Si:ch73-211l13.2, a protein from Nothobranchius (the chain here may be one domain of it), offers a binder a mixed surface. Greasy side chains such as Leu43, Ile46, Leu87 and Met91 sit among charged ones: Asp32 and Glu39 are acidic, while Arg83, Lys88, Lys90 and Lys93 are basic. The chemical problem is to cover the grease while giving each charge a suitable neighbor. The binder is a nanobody, whose three variable loops (CDR1, CDR2 and CDR3) do most of the reaching. All structures and binding outcomes described here are computed, not measured. Residues are counted straight along each chain, not by an antibody numbering scheme.

Target sequence: MEGTSASTTLDRKNISNTAPRKAGKARCKWTDDEVKAVERHLLHFITSCKVPDKKECDSCIQAELAALKGRDWVAVKYYIHNRILTLKRKMNK

Starting nanobody, the first template: EVQLVESGGGLVQTGDSLRLSCAASGSSSHLYPFAWFRQAPGKQRELVARVFSPDNIKYADFAKVRFTISRDTAKQTVYLQMSSLRPEDTAVYYCAVADRLGKYWGQGTQVTVSS

The two are predicted to dock like this:
């Protein structure tokens, strides 16, 4: 059995700071096609104010490869989170 | 588009209870988030209570003990149960919901609490 080596290191996750790549542009706009694609699969997360996990985001991307080809699961998660924050602001005024 | 109609307001006395209803109709039966607001004469509209999800409910400080917000999904109706009413609760009460496109308000129902 094996198992060893320290450096082996659990190369796995725990990459702790998976920092997103540097945010290049401060206002990376989502296109209408991207928004429609995300809403077809994840709208209920927005309306229930729940942030989807990686698996849920990946399933959306896999189902919408053409529309979401420039987005990874972190981008989808942040988009949903931002839409939730926008709803919260609407309900505070 | 969502249409909201409030009801249940009226004239009551200090100490009374009153239950406001907000009937929703229109395109969606999943009306999260939703809220009640109120506006007294000469004052700005203020939040009374809001629900973002069944596990995420917020009350204004004046409402935390005396008011309860709830929803009956089968009837598409949102409620505000008010108890121990005081004259300073006199206001027009509005329900509200929001979606991506906007925020929707009912016409309001008047609650007047006399001494």
């Amino acid at each position: 059995m094996e198992g060893t080596s320290a450096s082996t290191t659990l190369d796995r996750k725990n990459i702790s700071n998976t920092a997103p790549r540097k945010a290049g542009k401060a206002r990376c706009k989502w296109t209408d096609d991207e928004v429609k694609a995300v809403e077809r699969h994840l709208l209920h997360f927005i309306t229930s104010c729940k942030v989807p996990d990686k698996k849920e985001c990946d399933s959306c991307i896999q189902a919408e490869l053409a529309a979401l080809k420039g987005r990874d699961w972190v981008a989808v998660k942040y988009y949903i989170h931002n839409r939730i924050l926008t709803l919260k602001r609407k309900m505070n005024k | 588009e969502v249409q909201l109609v409030e009801s249940g307001g009226g004239l009551v006395q200090t100490g009374d209870s009153l239950r406001l209803s907000c009937a929703a109709s229109g395109s969606s039966s999943h009306l999260y988030p939703f809220a009640w607001f109120r506006q007294a004469p000469g004052k700005q509209r203020e939040l009374v209570a809001r629900v973002f999800s069944p596990d995420n409910i917020k009350y204004a400080d004046f409402a935390k003990v005396r008011f309860t917000i709830s929803r009956d999904t089968a009837k598409q109706t949102v409620y505000l149960q008010m108890s121990s009413l005081r004259p300073e609760d006199t206001a027009v009460y509005y329900c509200a919901v929001a979606d991506r496109l906007g925020k929707y308000w009912g016409q309001g129902t008047q609650v007047t609490v006399s001494s």

Problem: The first trial makes two substitutions in the binder, serine 53 to lysine in CDR2 and arginine 100 to lysine in CDR3. The template has no reliable modelled placement, so the old contacts are unknown. Do two lysines suit a surface that carries both acids and bases?

Solution: The double variant is expected to be a weaker binder, and the template stays. It has no reliable placement either, so no contacts explain the result. One possibility is that added positive charge sits poorly near the target's own lysines.

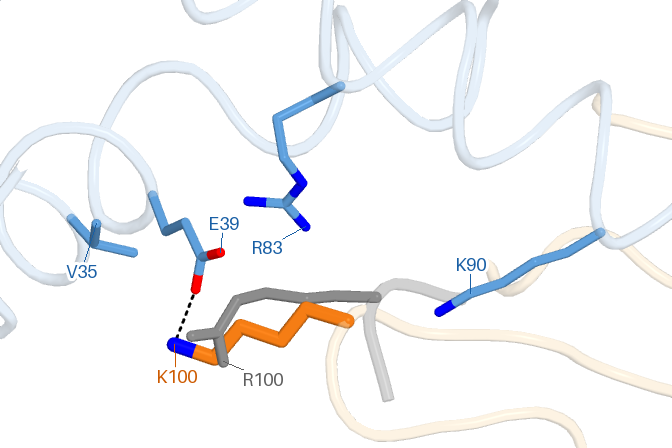
Binder arginine 100 to lysine, with the old side chain in gray, the new one in orange, and target residues Val35, Glu39, Arg83 and Lys90 in blue. In every panel, a dashed line is a polar contact in that particular model; a bond that most other predictions lack is treated as absent in the text.

Problem: In CDR1, phenylalanine 34 to isoleucine swaps a flat aromatic ring for a smaller, branched greasy side chain. What Phe34 touches is again unknown. Does the ring matter here?

Solution: This variant is expected to be a stronger binder than the template, and it becomes the new template. Ile34 only grazes the target's Met91. Its smaller size may let the loop settle, but so slight a contact does not explain the gain.

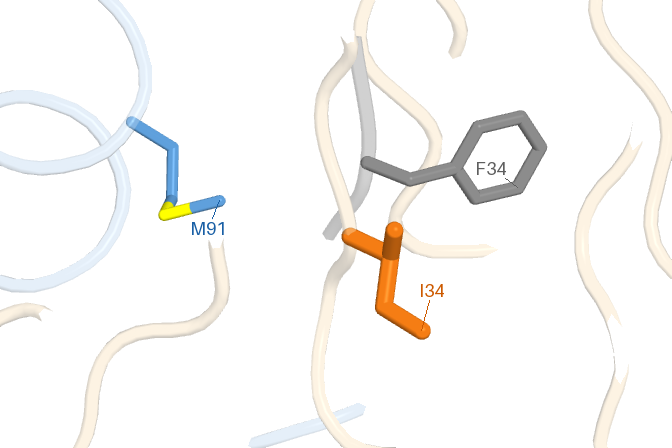
Binder phenylalanine 34 to isoleucine, beside target Met91.

Problem: The next trial pairs tyrosine 32 to leucine in CDR1 with arginine 100 to aspartate in CDR3. In the template, Tyr32 rests against the target's Thr47. Arg100 lies along Val35 and Arg83, the latter a like charge close by, and its backbone hydrogen-bonds to Lys90. Would an acid at 100 be better placed beside Arg83?

Solution: No: the pair is expected to be a weaker binder, and the template is kept. The model gives no trustworthy pose for the variant. Reversing the charge at 100 may cost more than it relieves, though the two substitutions cannot be separated here.

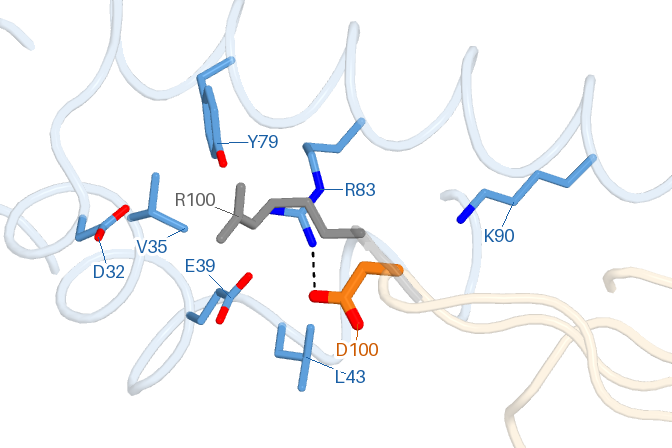
Binder arginine 100 to aspartate, with target residues Asp32, Val35, Glu39, Leu43, Tyr79, Arg83 and Lys90.

Problem: Arginine 100 to aspartate now comes with aspartate 55 to glutamate in CDR2. Asp55 makes no steady contact with the target, while Arg100 has the contacts just described. Does the different partner change the picture?

Solution: Again the variant is expected to be a weaker binder, so the template does not change. No dependable pose emerges. Glutamate keeps the charge of aspartate, so the larger chemical change is at 100, but this trial does not isolate it.

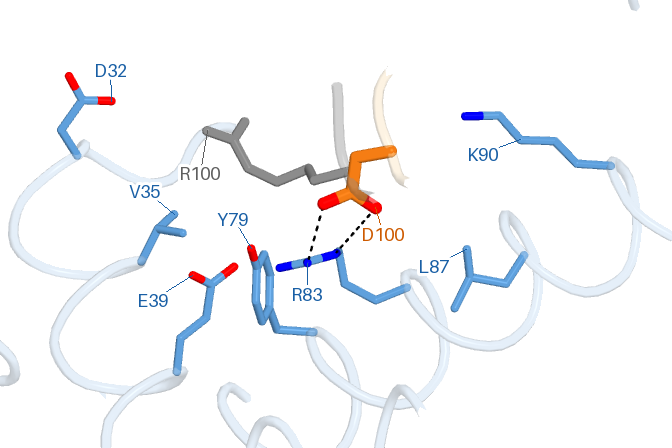
Binder arginine 100 to aspartate, with target residues Asp32, Val35, Glu39, Tyr79, Arg83, Leu87 and Lys90.

Problem: Tyrosine 32 to leucine returns, this time with valine 97 to threonine in CDR3. Tyr32 leans on the target's Thr47, and Val97 lightly touches Met91. What happens when one position loses its ring and the other gains a hydroxyl?

Solution: Together they are expected to make a stronger binder, and this variant is the new template. Leu32 touches Thr47 more lightly than tyrosine did, and Thr97 still just meets Met91. The binder's Pro33 now packs against Met91, while Lys58 loses a hydrogen bond to Asn92. That extra greasy contact may help, but credit cannot be divided between the two.

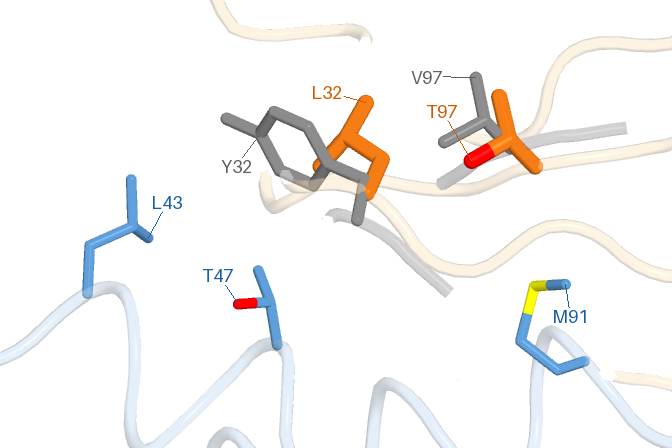
Binder tyrosine 32 to leucine and valine 97 to threonine, with target residues Leu43, Thr47 and Met91.

Problem: Leucine 31 to phenylalanine in CDR1 is tried with threonine 97 to arginine in CDR3. Leu31 hydrogen-bonds through its backbone to the target's Thr47, and Thr97 brushes Met91. Is there room for more bulk at both places?

Solution: The variant is expected to be a weaker binder than the template, which stays. Phe31 has no steady contact, and Arg97 touches Met91 no more firmly than threonine did. The lost backbone hydrogen bond is a plausible part of the cost.

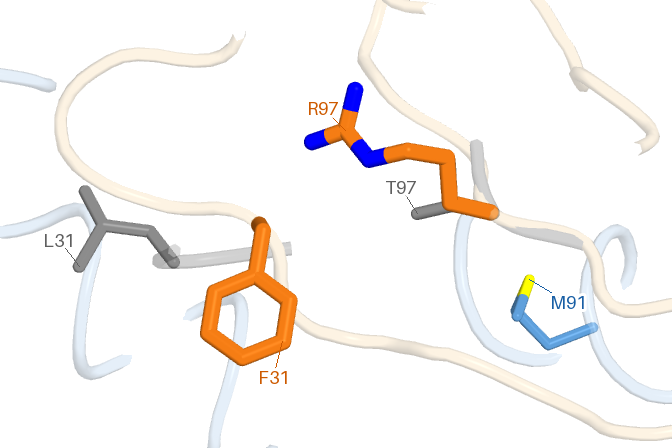
Binder leucine 31 to phenylalanine and threonine 97 to arginine, the old binder laid onto the new pose, with target Met91.

Problem: Arginine 100 to aspartate is now made alone. In this template Arg100 forms a salt bridge with the target's Glu39 and packs along Val35 and Arg83, despite the like charge of Arg83. Which neighbor matters more, the acid or the base?

Solution: The single substitution is expected to give a far weaker binder, and the template remains. The variant has no reliable pose. Aspartate cannot pair with Glu39, as both are negative, which probably contributes.

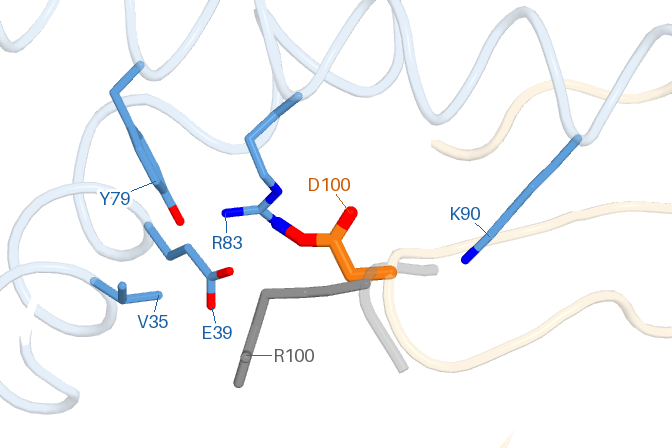
Binder arginine 100 to aspartate, with target residues Val35, Glu39, Tyr79, Arg83 and Lys90.

Problem: Alanine 98 to methionine puts a long, flexible side chain in CDR3, where the small Ala98 packs on the target's Lys90. Does more reach mean better binding?

Solution: Despite its reach, Met98 is expected to make a weaker binder, and the template is unchanged. It does touch more, packing on Leu87, Lys90 and Met91, and the binder's Asn56 gains a contact with Cys49. But Asp99 loses its backbone hydrogen bond to Lys90, and Lys103 no longer packs there. The added size seems to push useful neighbors aside.

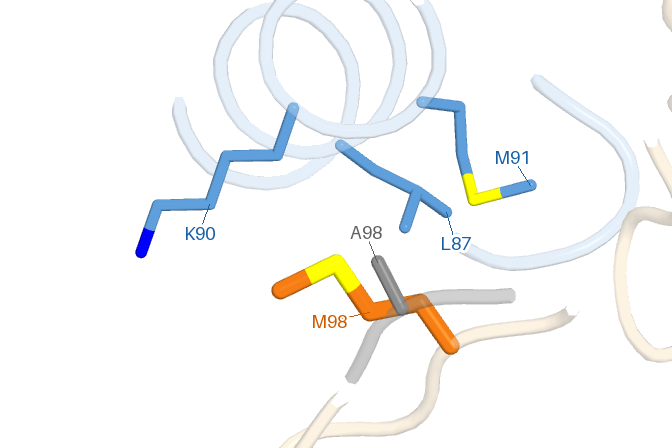
Binder alanine 98 to methionine, with target residues Leu87, Lys90 and Met91.

Problem: Isoleucine 34 to glutamate in CDR1 joins alanine 96 to phenylalanine in CDR3. Both old residues lightly touch the target's Met91. Can this spot take a charge from one side and a ring from the other?

Solution: The pair is expected to be a far weaker binder, so the template holds. No confident placement survives. A charged glutamate is a poor match for greasy Met91, though the bulk at 96 may be equally to blame.

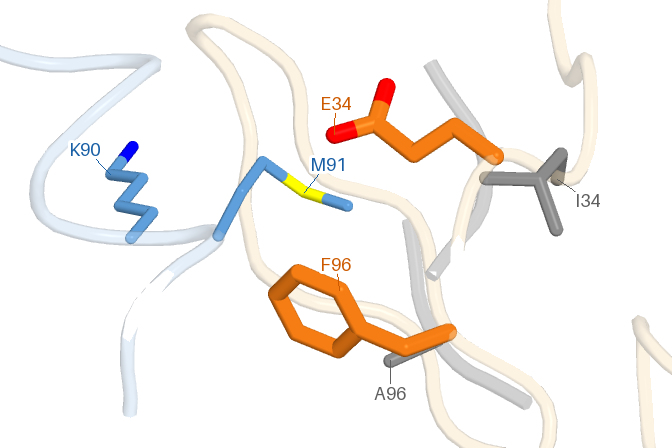
Binder isoleucine 34 to glutamate and alanine 96 to phenylalanine, laid onto the earlier design's pose, with target residues Lys90 and Met91.

Problem: Phenylalanine 52 to serine in CDR2 is paired with alanine 96 to tryptophan in CDR3. Phe52 packs on the target's Cys49, Leu87, Lys88 and Met91, and Ala96 grazes Met91. Can a large ring at 96 make up for losing the one at 52?

Solution: It is not expected to: the variant is a far weaker binder by prediction, and the template stays in place. Its pose is unreliable. Small, polar serine cannot cover the greasy area Phe52 did, a likely but not isolated cause.

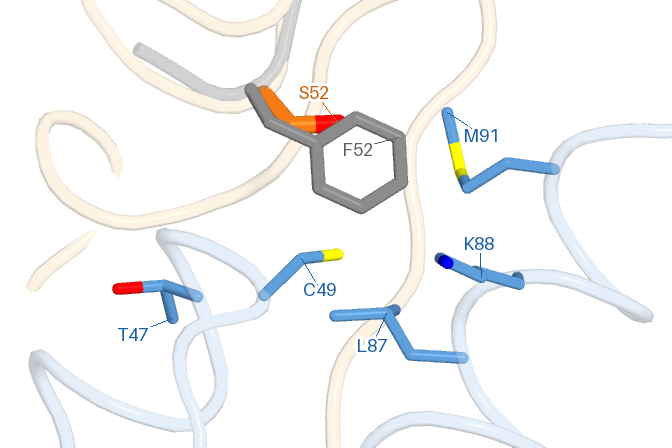
Binder phenylalanine 52 to serine, laid onto the earlier design's pose, with target residues Thr47, Cys49, Leu87, Lys88 and Met91.

Problem: Proline 33 to tryptophan in CDR1 comes with threonine 97 to isoleucine in CDR3. Pro33 packs on the target's Leu87 and Met91, and Thr97 barely meets Met91. Both newcomers are greasier, so does the greasy patch welcome them?

Solution: This trial, too, is expected to yield a far weaker binder, and the template is retained. The model finds no dependable pose. Tryptophan may simply be too large for the space Pro33 fills, though isoleucine 97 could share the blame.

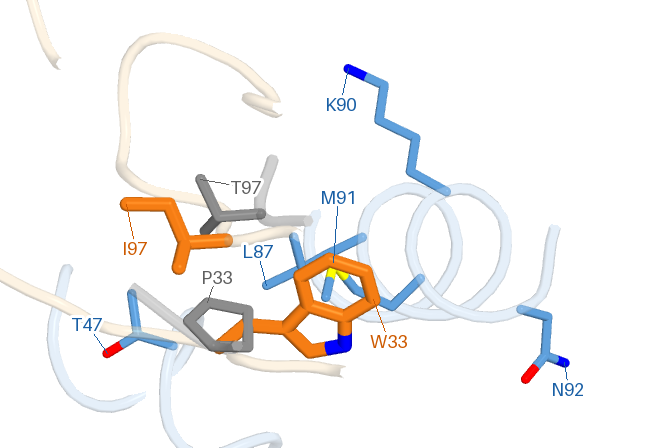
Binder proline 33 to tryptophan and threonine 97 to isoleucine, laid onto the earlier design's pose, with target residues Thr47, Leu87, Lys90, Met91 and Asn92.

Problem: Two neighbors in CDR1 change together, leucine 32 to isoleucine and proline 33 to valine. Leu32 only skims the target's Thr47, while Pro33 packs on Leu87 and Met91. What can such modest changes in shape do?

Solution: The variant is expected to be a far stronger binder, and it becomes the template. Ile32 now packs on Leu43, Ile46, Thr47 and Leu87, and Val33 keeps both of proline's contacts. Elsewhere in the binder, Phe37 reaches Met91, Arg50 packs on Lys88, and Ser53 hydrogen-bonds to the backbone of Thr47, while Phe52 gives up Met91. Branched, greasy side chains of medium size appear to suit this patch, but the pair shares the credit.

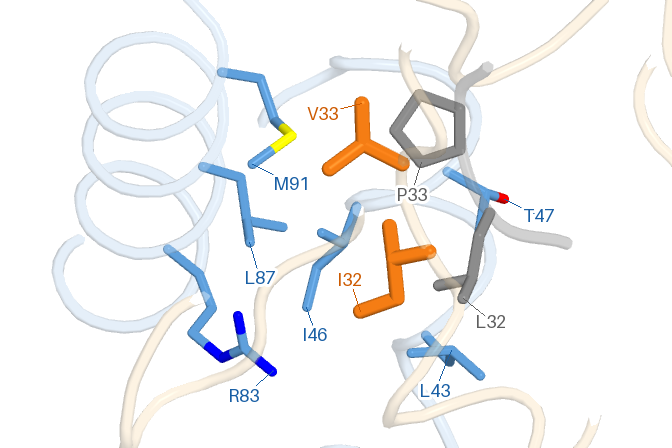
Binder leucine 32 to isoleucine and proline 33 to valine, with target residues Leu43, Ile46, Thr47, Arg83, Leu87 and Met91.

Problem: Arginine 100 to proline removes a charge from CDR3. In the present template Arg100 forms a salt bridge with the target's Asp32 and packs on Val35 and Arg83, still close to the latter's like charge. Is a neutral, rigid residue an improvement?

Solution: Proline is expected to make a far weaker binder, and the template stands. The whole pose shifts: Pro100 packs on Leu43 and Ile46, which Ile32 gives up along with Thr47. Ile32 and Val33 move to Ser48, and Val33 also meets Cys49. Proline has no charge to offer Asp32, which may be why the old arrangement fails.

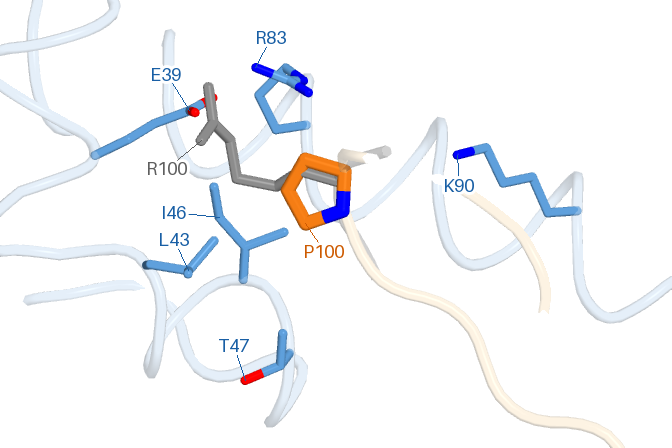
Binder arginine 100 to proline, the old binder laid onto the new pose, with target residues Glu39, Leu43, Ile46, Thr47, Arg83 and Lys90.

Problem: Arginine 100 to aspartate is tested on the current template, with glycine 102 to asparagine beside it in CDR3. Arg100 has the contacts just given, including the salt bridge to Asp32, and Gly102 lightly touches the target's Lys90. Does the acid fare differently now?

Solution: The pair is expected to bind about as well as the template, which is not replaced. Asp100 forms a salt bridge with Arg83, and Asn102 still only skims Lys90, while Asp99 loses its backbone hydrogen bond there. One charge pairing may roughly stand in for another.

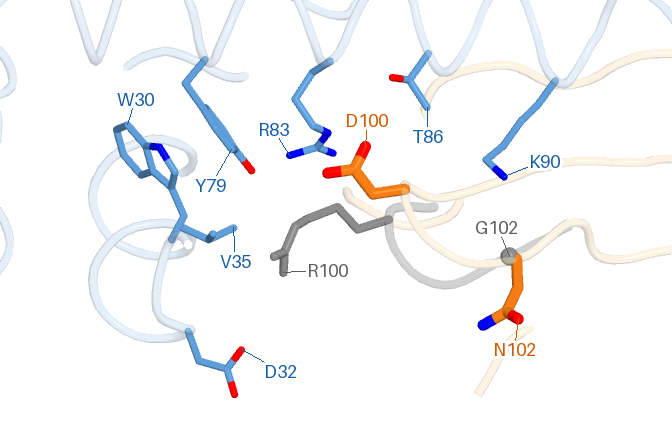
Binder arginine 100 to aspartate and glycine 102 to asparagine, with target residues Trp30, Asp32, Val35, Tyr79, Arg83, Thr86 and Lys90.

Problem: Serine 53 to glycine in CDR2 and arginine 100 to glycine in CDR3 strip away two side chains. Ser53 hydrogen-bonds to the backbone of the target's Thr47, and Arg100 holds Asp32, Val35 and Arg83 as before. How much do these side chains carry?

Solution: Without them the design is expected to be a far weaker binder, so the template is kept. Gly53 barely reaches Thr47, Gly100 barely reaches Lys90, and the binder's Phe37 loses Asn92. Glycine can supply neither the hydrogen bond nor the charge, a likely reason, though the two losses are not separated.

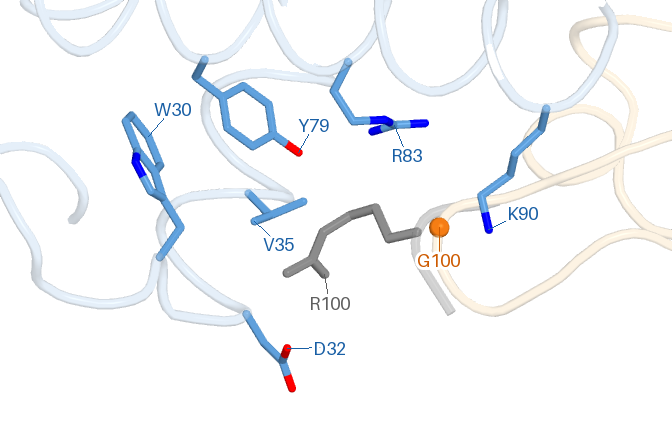
Binder arginine 100 to glycine, with target residues Trp30, Asp32, Val35, Tyr79, Arg83 and Lys90.

Problem: Serine 28 to glycine trims a small polar side chain in CDR1 that just touches the target's Leu43. Is that touch worth keeping?

Solution: It seems to count for little: the variant is expected to be about as strong a binder as the template, which stays. Gly28 makes no steady contact, and so faint a touch probably had little to give.

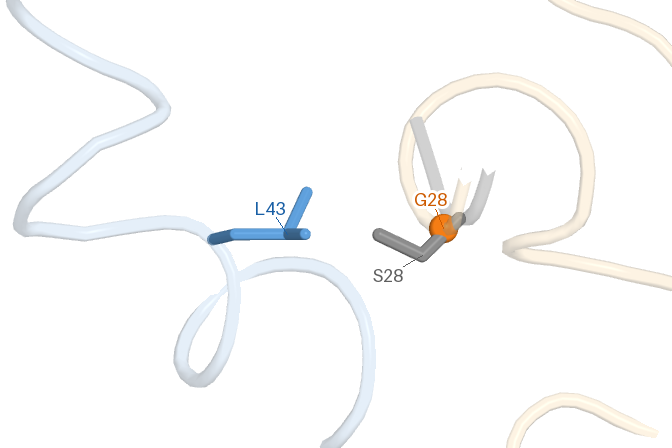
Binder serine 28 to glycine, with target Leu43.

The overall best is therefore the template set by the isoleucine 32 and valine 33 trial. It is expected to be a far stronger binder than the starting nanobody, with moderate confidence in its modelled interface.

Final nanobody: EVQLVESGGGLVQTGDSLRLSCAASGSSSHLIVIAWFRQAPGKQRELVARVFSPDNIKYADFAKVRFTISRDTAKQTVYLQMSSLRPEDTAVYYCATADRLGKYWGQGTQVTVSS

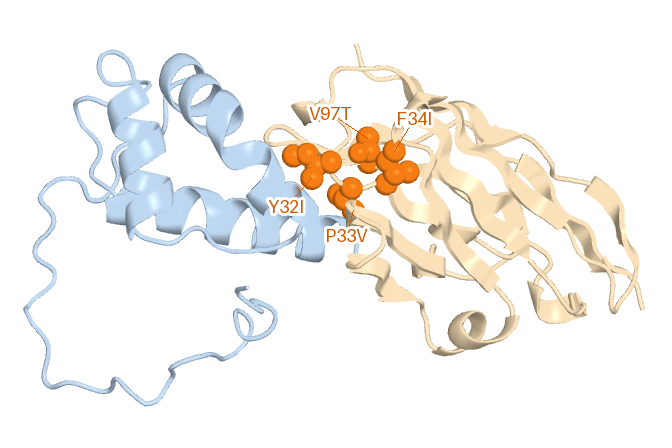
The whole final complex, with the target in pale blue, the binder in pale orange, and the side chains that differ from the start as orange spheres.

What does this target want from a binder? The predictions favor medium-sized greasy side chains in CDR1, with isoleucine 32 and valine 33 covering Leu43, Ile46, Leu87 and Met91. Isoleucine at 34 is also favored over phenylalanine. Tryptophan at 33 and glutamate at 34 appear only in failing pairs, so they are best treated with caution. In CDR2, they favor keeping the broad ring of Phe52 over Leu87 and a serine at 53 that can hydrogen-bond to Thr47's backbone, though neither was tested alone.

In CDR3, position 100 calls for a side chain whose charge finds a partner. Arginine pairs with Asp32 and is the safest choice. Aspartate does badly on the earlier templates and holds level only on the last, beside asparagine 102, where it pairs with Arg83. Proline fares far worse, as does glycine in its pair. Small alanines suit positions 96 and 98: methionine at 98 is unfavorable, and large rings at 96 occur only in failing pairs. Above all, the predictions warn against judging a substitution by its own new contacts while ignoring what its neighbors lose.